Designing an antibody Fv against mRNA interferase

The starting design is an antibody Fv, a pair of heavy and light variable domains, with no reliably predicted position on its target, mRNA interferase. Every structure and binding outcome here comes from computation, and none is an experimental measurement.

Target sequence: MPRRGTNGRPRTTDHGPRHSATGWPVLRGEIWQVDLSPVRGSEPDKQWPAIVVSNDRANSTAARLGRGVISVVPITSNADRVYPFQVLLSPGPSGLTVESKGQAEQVRSIAVQRFMRRIGRVSSTELAAIDDALRLHLDL

Starting design: VH: EVTLKESGPALVKPTQTLTLTCTFSGFSLDDSDNYVGWIRQPPGKALEWLANIYYNDIKFYNPSLKNRLTISKDTSKNQVVLTMTNMDPVDTATYYCARWEFNYADVWGQGTMVTVSS VL: DIQMTQSPSSLSASVGDRVTITCLASEDINNDLAWYQQKPGKAPKLLIYAASKLQSGVPSRFSGSGSGTDYTLTISSLQPEDFATYYCQQIYNAGQTFGGGTKVEIK

Modelled complex:
């Protein structure tokens, strides 16, 4: 069962930096709403769910200092086809509302200031699958 | 079945340090899906969140109390410990530990009443 | 710091009544809101998560609605076991602020 709705999603405001606006730590395997637009602070409809995949020591330092990058795997609700470098994600405890997929081939580094809202967390099984998809994609 | 139980002193004198232990079963803090934390409730008053601790020892505290609070864990014993310094009569409350599954405190201990008086 | 203002602070109702409790957040919390029920001498029990989702084992007469800053808990037909104090909580930020509570009493 879905745990979260996106109804009434916050719009970008003219406040100072929004890193840690929620104050939650950023941990590996968590799903965050991130701003993937070319210009930081763009329209809210350019925000996407993504899975944190960088190590927690680095994640915690970046979030605490409000500077640096955190690596993420974007999520899409278009799960019609799931390639070997992608992972099917279940809704419910993860905080996702519909069956989705993580796209490990689209892994990217995101400035910590682009982390808007904590949505949930993938299961340990799903995170292990994301690890395998990253290894496959990156030839590690 | 997930359970949590608080233990510690029922009476504390002003200025003393309170130490509370939460012993839990049915889940593990090694599992990154679970967080443990503390909430308190003064008699007849609202709930107040105090602190959380994660599997990787990341901690966060209520900002109004952070200088007085320390949270720690012993994963091998399934225990989380809260320490609160410089207790005052206004800190008289029932103290709960709880499990967060992702975002929500979904299982609570029965609570332990701590009275702070001379 | 996000403040949660609950109203009313108390109400009297009869079995069978529709009861509505409101919770106002000081800023948009994007449905990151929980509702709890607490009976005297007991720990709180999670009823509603994500503003509108029913926790497992909670009767369908409980429902949550709202968005942005305005949220509502509704009990469609109050039962004897529903006389309790109800709390909202935001989990939008790590401050995890609770409302002041609404005590539902027998009329």
């Amino acid at each position: 069962m879905p745990r979260r709705g996106t109804n009434g999603r916050p719009r970008t405001t003219d406040h100072g930096p929004r890193h840690s606006a929620t104050g939650w730590p950023v941990l590996r395997g968590e799903i965050w709403q991130v701003d993937l637009s070319p210009v930081r602070g763009s329209e809210p409809d350019k925000q996407w769910p993504a899975i944190v995949v960088s190590n927690d020591r680095a994640n915690s330092t970046a979030a605490r200092l409000g500077r640096g990058v955190i690596s993420v795997v974007p999520i899409t609700s278009n799960a019609d086809r799931v390639y070997p470098f992608q992972v099917l994600l279940s809704p419910g405890p993860s905080g996702l509302t519909v069956e989705s997929k993580g796209q490990a081939e689209q892994v990217r580094s995101i400035a910590v200031q682009r982390f808007m809202r904590r949505i949930g967390r993938v299961s340990s099984t799903e995170l292990a699958a994301i690890d395998d998809a990253l290894r496959l994609h990156l030839d590690l | 079945e997930v359970t949590l139980k608080e233990s510690g002193p029922a009476l504390v004198k002003p200025t003393q340090t309170l130490t509370l232990t939460c012993t839990f079963s049915g889940f593990s803090l090694d599992d990154s899906d679970n967080y443990v934390g503390w909430i308190r409730q003064p008699p007849g008053k609202a709930l107040e969140w105090l602190a959380n601790i994660y599997y990787n020892d990341i901690k966060f505290y209520n900002p109004s109390l952070k200088n007085r609070l320390t949270i720690s864990k012993d994963t091998s014993k399934n225990q989380v410990v809260l320490t609160m310094t410089n207790m005052d009569p206004v800190d008289t409350a029932t103290y709960y530990c709880a499990r967060w599954e992702f975002n929500y405190a979904d299982v609570w201990g029965q609570g332990t009443m701590v009275t702070v008086s001379s | 710091d996000i403040q949660m203002t609950q109203s009313p602070s108390s109400l009297s109702a009869s079995v069978g009544d529709r009861v509505t409790i409101t919770c106002l957040a000081s800023e948009d919390i994007n449905n990151d809101l929980a509702w709890y029920q607490q009976k005297p001498g007991k720990a709180p029990k999670l009823l509603i998560y994500a503003a509108s989702k029913l926790q497992s084992g909670v009767p369908s007469r409980f429902s949550g609605s709202g968005s942005g800053t305005d949220y509502t808990l509704t009990i469609s037909s109050l039962q004897p076991e529903d006389f309790a104090t109800y709390y909202c909580q935001q989990i939008y930020n790590a401050g995890q602020t609770f409302g002041g509570g609404t005590k539902v009493e027998i009329k």

Binder residues carry H: for the heavy chain or L: for the light chain, and target residues have no prefix. Numbering runs sequentially along each chain, without an antibody numbering scheme. Each candidate is made from, and compared with, the best design so far, called the baseline.

1. Does predicted binding survive H:Phe60Val, L:Asp28Thr and L:Asp32Tyr intact? The first lies in CDR-H2 and the others in CDR-L1, all without assignable contacts. Prediction: No, it weakens. The candidate has no dependable pose either, so contacts cannot explain the decline. The starting design remains the baseline.

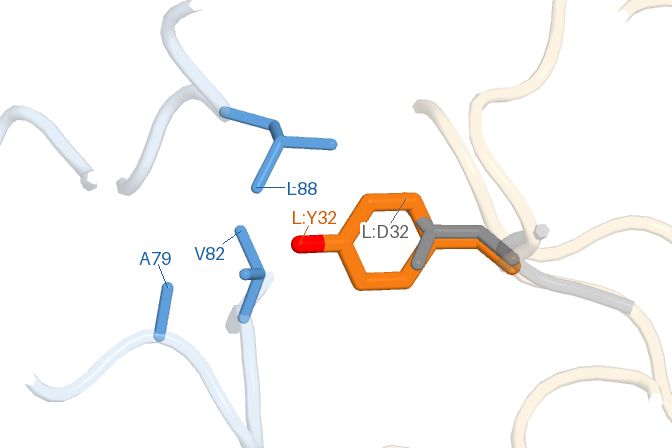
L:Asp32Tyr is shown near Ala79, Val82 and Leu88, with the old binder laid onto the new pose, the old side chain gray, the new one orange and target residues blue. Dashes in these pictures mark polar contacts in a single prediction; only those that persist from model to model count as bonds in the text.

2. Would the H:Lys59Thr candidate be predicted to bind better or worse than the baseline? What this CDR-H2 lysine touches is unknown. Prediction: Neither; about the same. The threonine makes no lasting contact with the target, which may be why the change matters little. It is not kept.

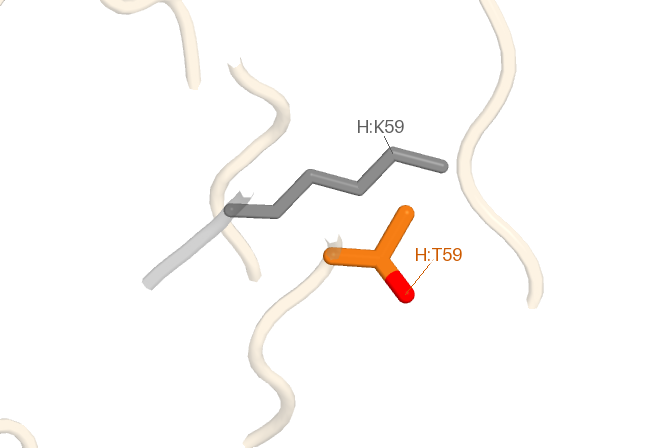
H:Lys59Thr is shown with no target residue close enough to draw.

3. Does a candidate with L:Asp28Tyr, L:Asn30Trp and L:Tyr92Asn retain less computed affinity than the baseline? These CDR-L1 and CDR-L3 positions have no established partners. Prediction: Yes, it retains less. Its placement is uncertain, so there is no structural explanation, and all three changes are set aside.

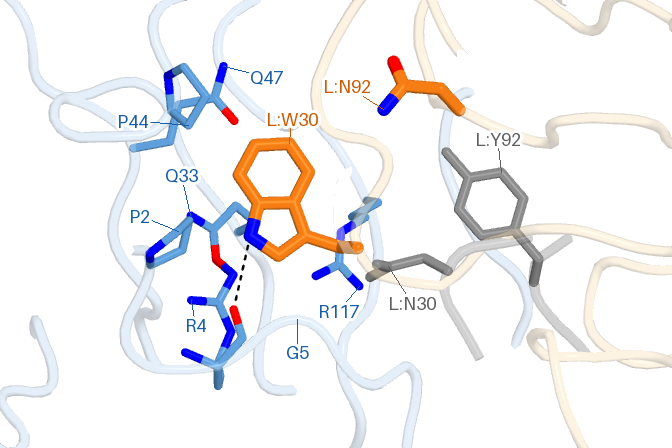
L:Asn30Trp and L:Tyr92Asn are shown with target residues including Arg4, Gln33, Gln47 and Arg117.

4. Does L:Asn30Tyr strengthen modelled binding? It replaces a small polar CDR-L1 residue whose contacts are undefined. Prediction: Yes, it strengthens binding. The tyrosine rests against Arg117. An aromatic ring offers a broad surface for arginine's long side chain and flat charged tip, which plausibly helps settle the Fv. This candidate becomes the baseline.

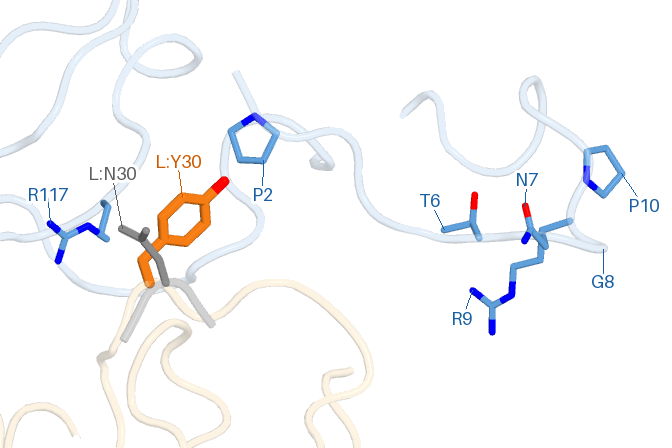
L:Asn30Tyr is shown with Arg117, Pro2 and the stretch from Thr6 to Pro10.

5. Can I order L:Asn93Ser without worrying about losing predicted binding? This CDR-L3 asparagine lies against Thr22. Prediction: No, binding likely drops sharply. The Fv can no longer be placed with confidence. Serine may be too short to preserve the Thr22 contact, or may support the loop differently. The asparagine stays.

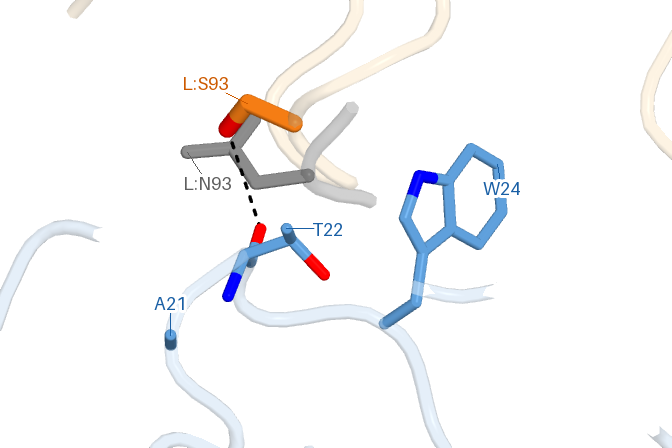
L:Asn93Ser is shown beside Ala21, Thr22 and Trp24.

6. I'm tempted to drop the candidate with H:Asp30Thr, H:Phe102Asn and H:Asn103Tyr from the panel. Would that mean missing a better predicted binder? H:Asp30 in CDR-H1 has no stable partner, while in CDR-H3, H:Phe102 touches Pro93 and H:Asn103 hydrogen-bonds to Arg118. Prediction: Yes, keep it; it is expected to bind better. H:Tyr103 fits against Glu30, Arg118 and Gly120, hydrogen-bonding to Glu30 and the Gly120 backbone. The other new residues make no consistent contact, the pose shifts, and a salt bridge from L:Asp32 to Arg117 is lost. Tyrosine's reach and hydroxyl could explain the gain, but its contribution is not isolated. All three changes carry forward.

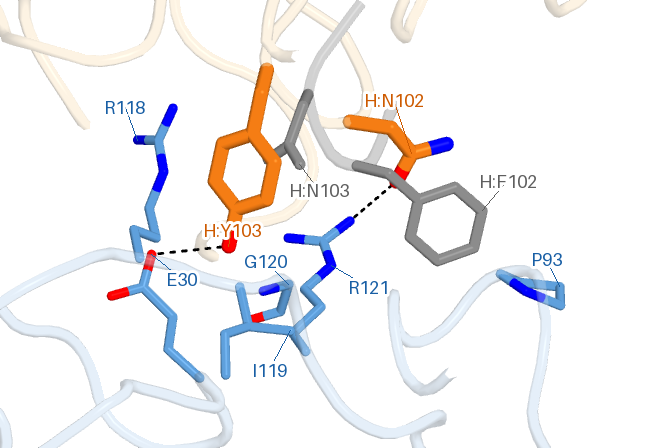
H:Asn103Tyr and H:Phe102Asn are shown with Glu30, Pro93 and Arg118 through Arg121.

7. Does modelled binding survive L:Ala94Thr intact? This CDR-L3 alanine nestles against Gly23 and Trp24, and its backbone hydrogen-bonds to that of Thr22. Prediction: No, it weakens greatly. Threonine keeps those contacts, but the Fv moves. H:Ile58 leaves Pro25, and H:Tyr103 loses its packing and hydrogen bond with Gly120. New contacts from H:Phe60 to Gly23 and H:Tyr103 to Trp24 do not compensate, nor does the restored L:Asp32 salt bridge. The branched side chain probably needs more room than this spot allows, so alanine stays.

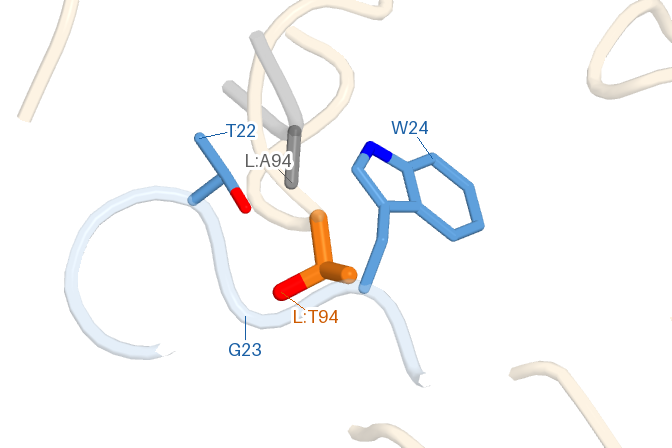
L:Ala94Thr is shown beside Thr22, Gly23 and Trp24.

8. Would a candidate with H:Ser32Arg, H:Tyr55Ala and L:Tyr92Thr be expected to bind better or worse than the baseline? The backbone of H:Ser32 in CDR-H1 hydrogen-bonds to Arg121, and H:Tyr55 in CDR-H2 to Asp56. L:Tyr92 contacts Thr22 and Arg117, with a backbone hydrogen bond to Trp24. Prediction: Much worse. No reliable pose remains. Placing arginine near Arg121 may cause repulsion, and removing two tyrosines sacrifices contact surface, but these effects cannot be separated. None of the changes is kept.

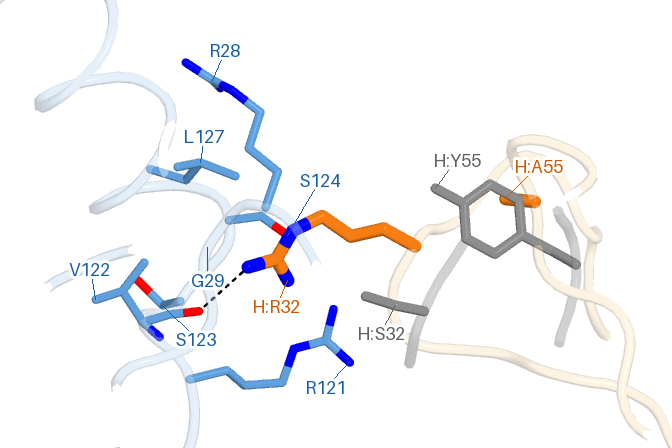
H:Ser32Arg and H:Tyr55Ala are shown with target residues including Arg28, Gly29, Arg121 and Leu127.

9. Does the L:Tyr92Trp candidate retain less predicted affinity than the baseline? Here only the tyrosine touching Thr22, Trp24 and Arg117 changes. Prediction: Yes, it retains far less. Tryptophan keeps the same partners, while the pose shifts and H:Tyr103 gains contact with Arg121. The contacts alone do not explain the loss, though the larger ring may force a poorer fit. Tyrosine stays.

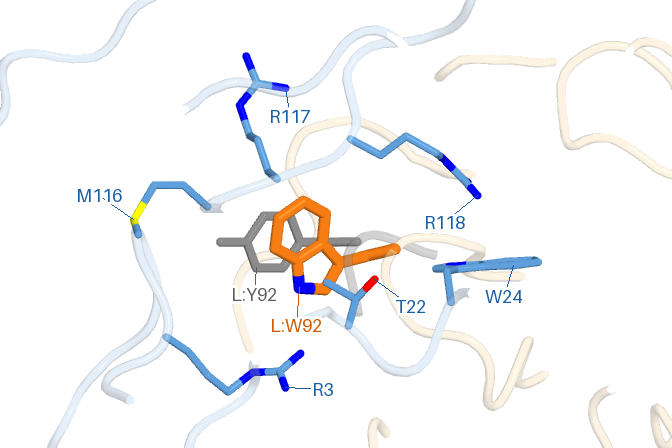
L:Tyr92Trp is shown with Arg3, Thr22, Trp24 and Met116 through Arg118.

10. Do H:Tyr35Val, L:Ile91Tyr and L:Gln96Met together strengthen computed binding? H:Tyr35 in CDR-H1 grazes Trp24 and Arg118. In CDR-L3, the L:Ile91 backbone hydrogen-bonds to Trp24, and L:Gln96 leans on the same residue. Prediction: No, binding gets much weaker. The candidate lacks a settled pose. All three changes border Trp24, so they may distort the space that receives its ring, though no single one can be blamed. The baseline stands.

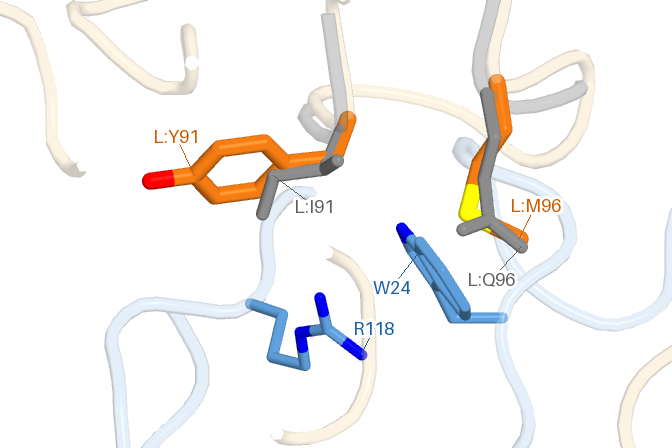
L:Ile91Tyr and L:Gln96Met are shown near Trp24 and Arg118, with the candidate laid onto the earlier design's pose.

11. Can I order H:Phe60Val alone without worrying about losing predicted binding? In the current baseline, this CDR-H2 phenylalanine presses against Trp24 and Pro25. Prediction: Yes, binding should improve. Valine only brushes Gly23 and Pro25, so the gain may come from relieved crowding. The same change was part of the unsuccessful first candidate, but with two companions and a different baseline, so that result could not judge it alone. It now carries forward.

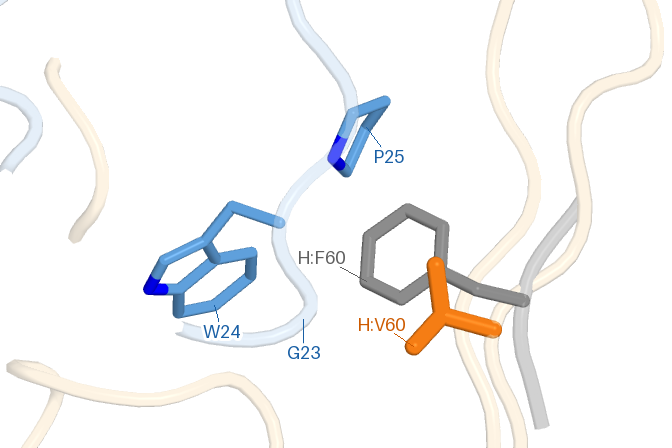
H:Phe60Val is shown beside Gly23, Trp24 and Pro25.

12. Would dropping the candidate with H:Asp33Asn, H:Asn56Thr and H:Tyr103Leu mean missing a better predicted binder? H:Asp33 in CDR-H1 skims Arg121, H:Asn56 in CDR-H2 lightly touches Leu27 and Asp56, and H:Tyr103 engages Glu30, Arg118 and Gly120. Prediction: No, drop it; binding declines steeply. Leucine still meets Arg118 and Gly120 but loses Glu30 and the hydrogen bond to Gly120. Meanwhile H:Asn33 hydrogen-bonds to Arg121, H:Thr56 sits against Asp56, and Arg117 gains a hydrogen bond with the L:Tyr30 backbone and a salt bridge with L:Asp32. Losing the tyrosine may outweigh these gains, although the grouped changes leave that uncertain.

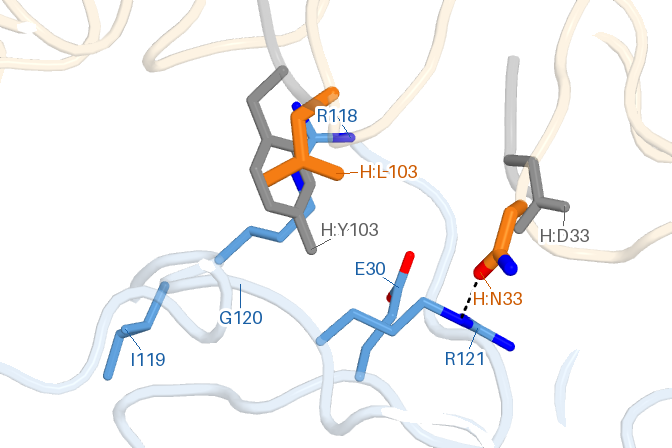
H:Tyr103Leu and H:Asp33Asn are shown with Glu30 and Arg118 through Arg121.

13. Does computed binding survive H:Ser32Ala, L:Tyr30Trp and L:Gln96Ser intact? H:Ser32 now touches Leu27 and hydrogen-bonds to Arg121 through both side chain and backbone. L:Tyr30 rests on Arg117, and L:Gln96 on Trp24. Prediction: No, it weakens greatly. H:Ala32 keeps only the backbone bond. L:Trp30 contacts Asn7 and Arg117, adding a backbone hydrogen bond to the latter, and L:Ser96 still meets Trp24. The pose shifts, bringing H:Trp49 and H:Val60 against Trp24. The missing hydroxyl at H:32 or the altered fit could be responsible. The baseline is unchanged.

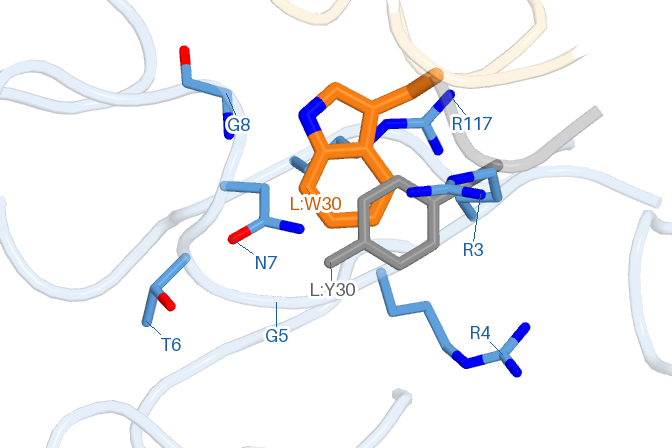
L:Tyr30Trp is shown with Arg117 and the stretch from Arg3 to Gly8.

14. Would the H:Tyr35His candidate be predicted to bind better or worse than the baseline? This CDR-H1 tyrosine makes only glancing contact with Trp24 and Arg118. Prediction: Worse. Histidine has no persistent contact with the target. The larger tyrosine may fill useful space or support neighbouring loops, and it stays.

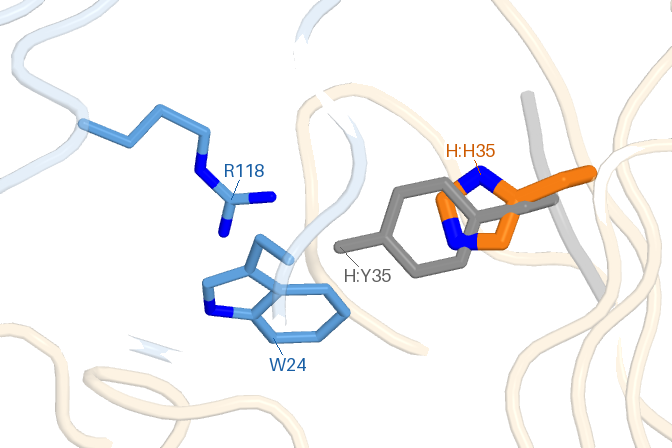
H:Tyr35His is shown near Trp24 and Arg118.

The best design is candidate 11, which combines H:Asp30Thr, H:Phe60Val, H:Phe102Asn, H:Asn103Tyr and L:Asn30Tyr. It is predicted to bind far better than the starting design, with a confidently modelled interface.

Final design: VH: EVTLKESGPALVKPTQTLTLTCTFSGFSLTDSDNYVGWIRQPPGKALEWLANIYYNDIKVYNPSLKNRLTISKDTSKNQVVLTMTNMDPVDTATYYCARWENYYADVWGQGTMVTVSS VL: DIQMTQSPSSLSASVGDRVTITCLASEDIYNDLAWYQQKPGKAPKLLIYAASKLQSGVPSRFSGSGSGTDYTLTISSLQPEDFATYYCQQIYNAGQTFGGGTKVEIK

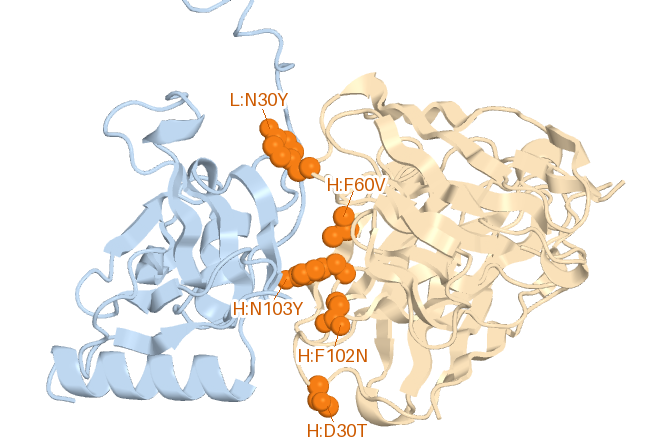
The whole final complex is shown with the target pale blue, the binder pale orange and side chains that differ from the start as orange spheres.

The predictions favor a close fit around the target loop from Thr22 to Pro25. CDR-L3 supplies backbone hydrogen bonds from L:Ile91, L:Tyr92 and L:Ala94, with further packing from L:Asn93 and L:Gln96. Single changes favor tyrosine over tryptophan at L:92, asparagine over serine at L:93, and small alanine over threonine at L:94. H:Tyr54 and H:Ile58 provide hydrophobic surface for Pro25, while compact valine suits H:60 and tyrosine suits H:35.

Along the strand from Arg117 to Arg121, the predictions favor tyrosine at L:30 against Arg117. Grouped changes also point, less certainly, to hydroxyl-bearing side chains: H:Tyr103 for Glu30 and Gly120, H:Ser32 for Arg121, and H:Tyr55 for Asp56 in a nearby helix.

The predictions argue against resizing the CDR-L3 contact residues or stripping away those hydroxyls. They also discourage pursuing extra contacts for their own sake, since the L:Asp32 salt bridge reappears in much poorer candidates and a lighter touch at H:60 improves predicted binding.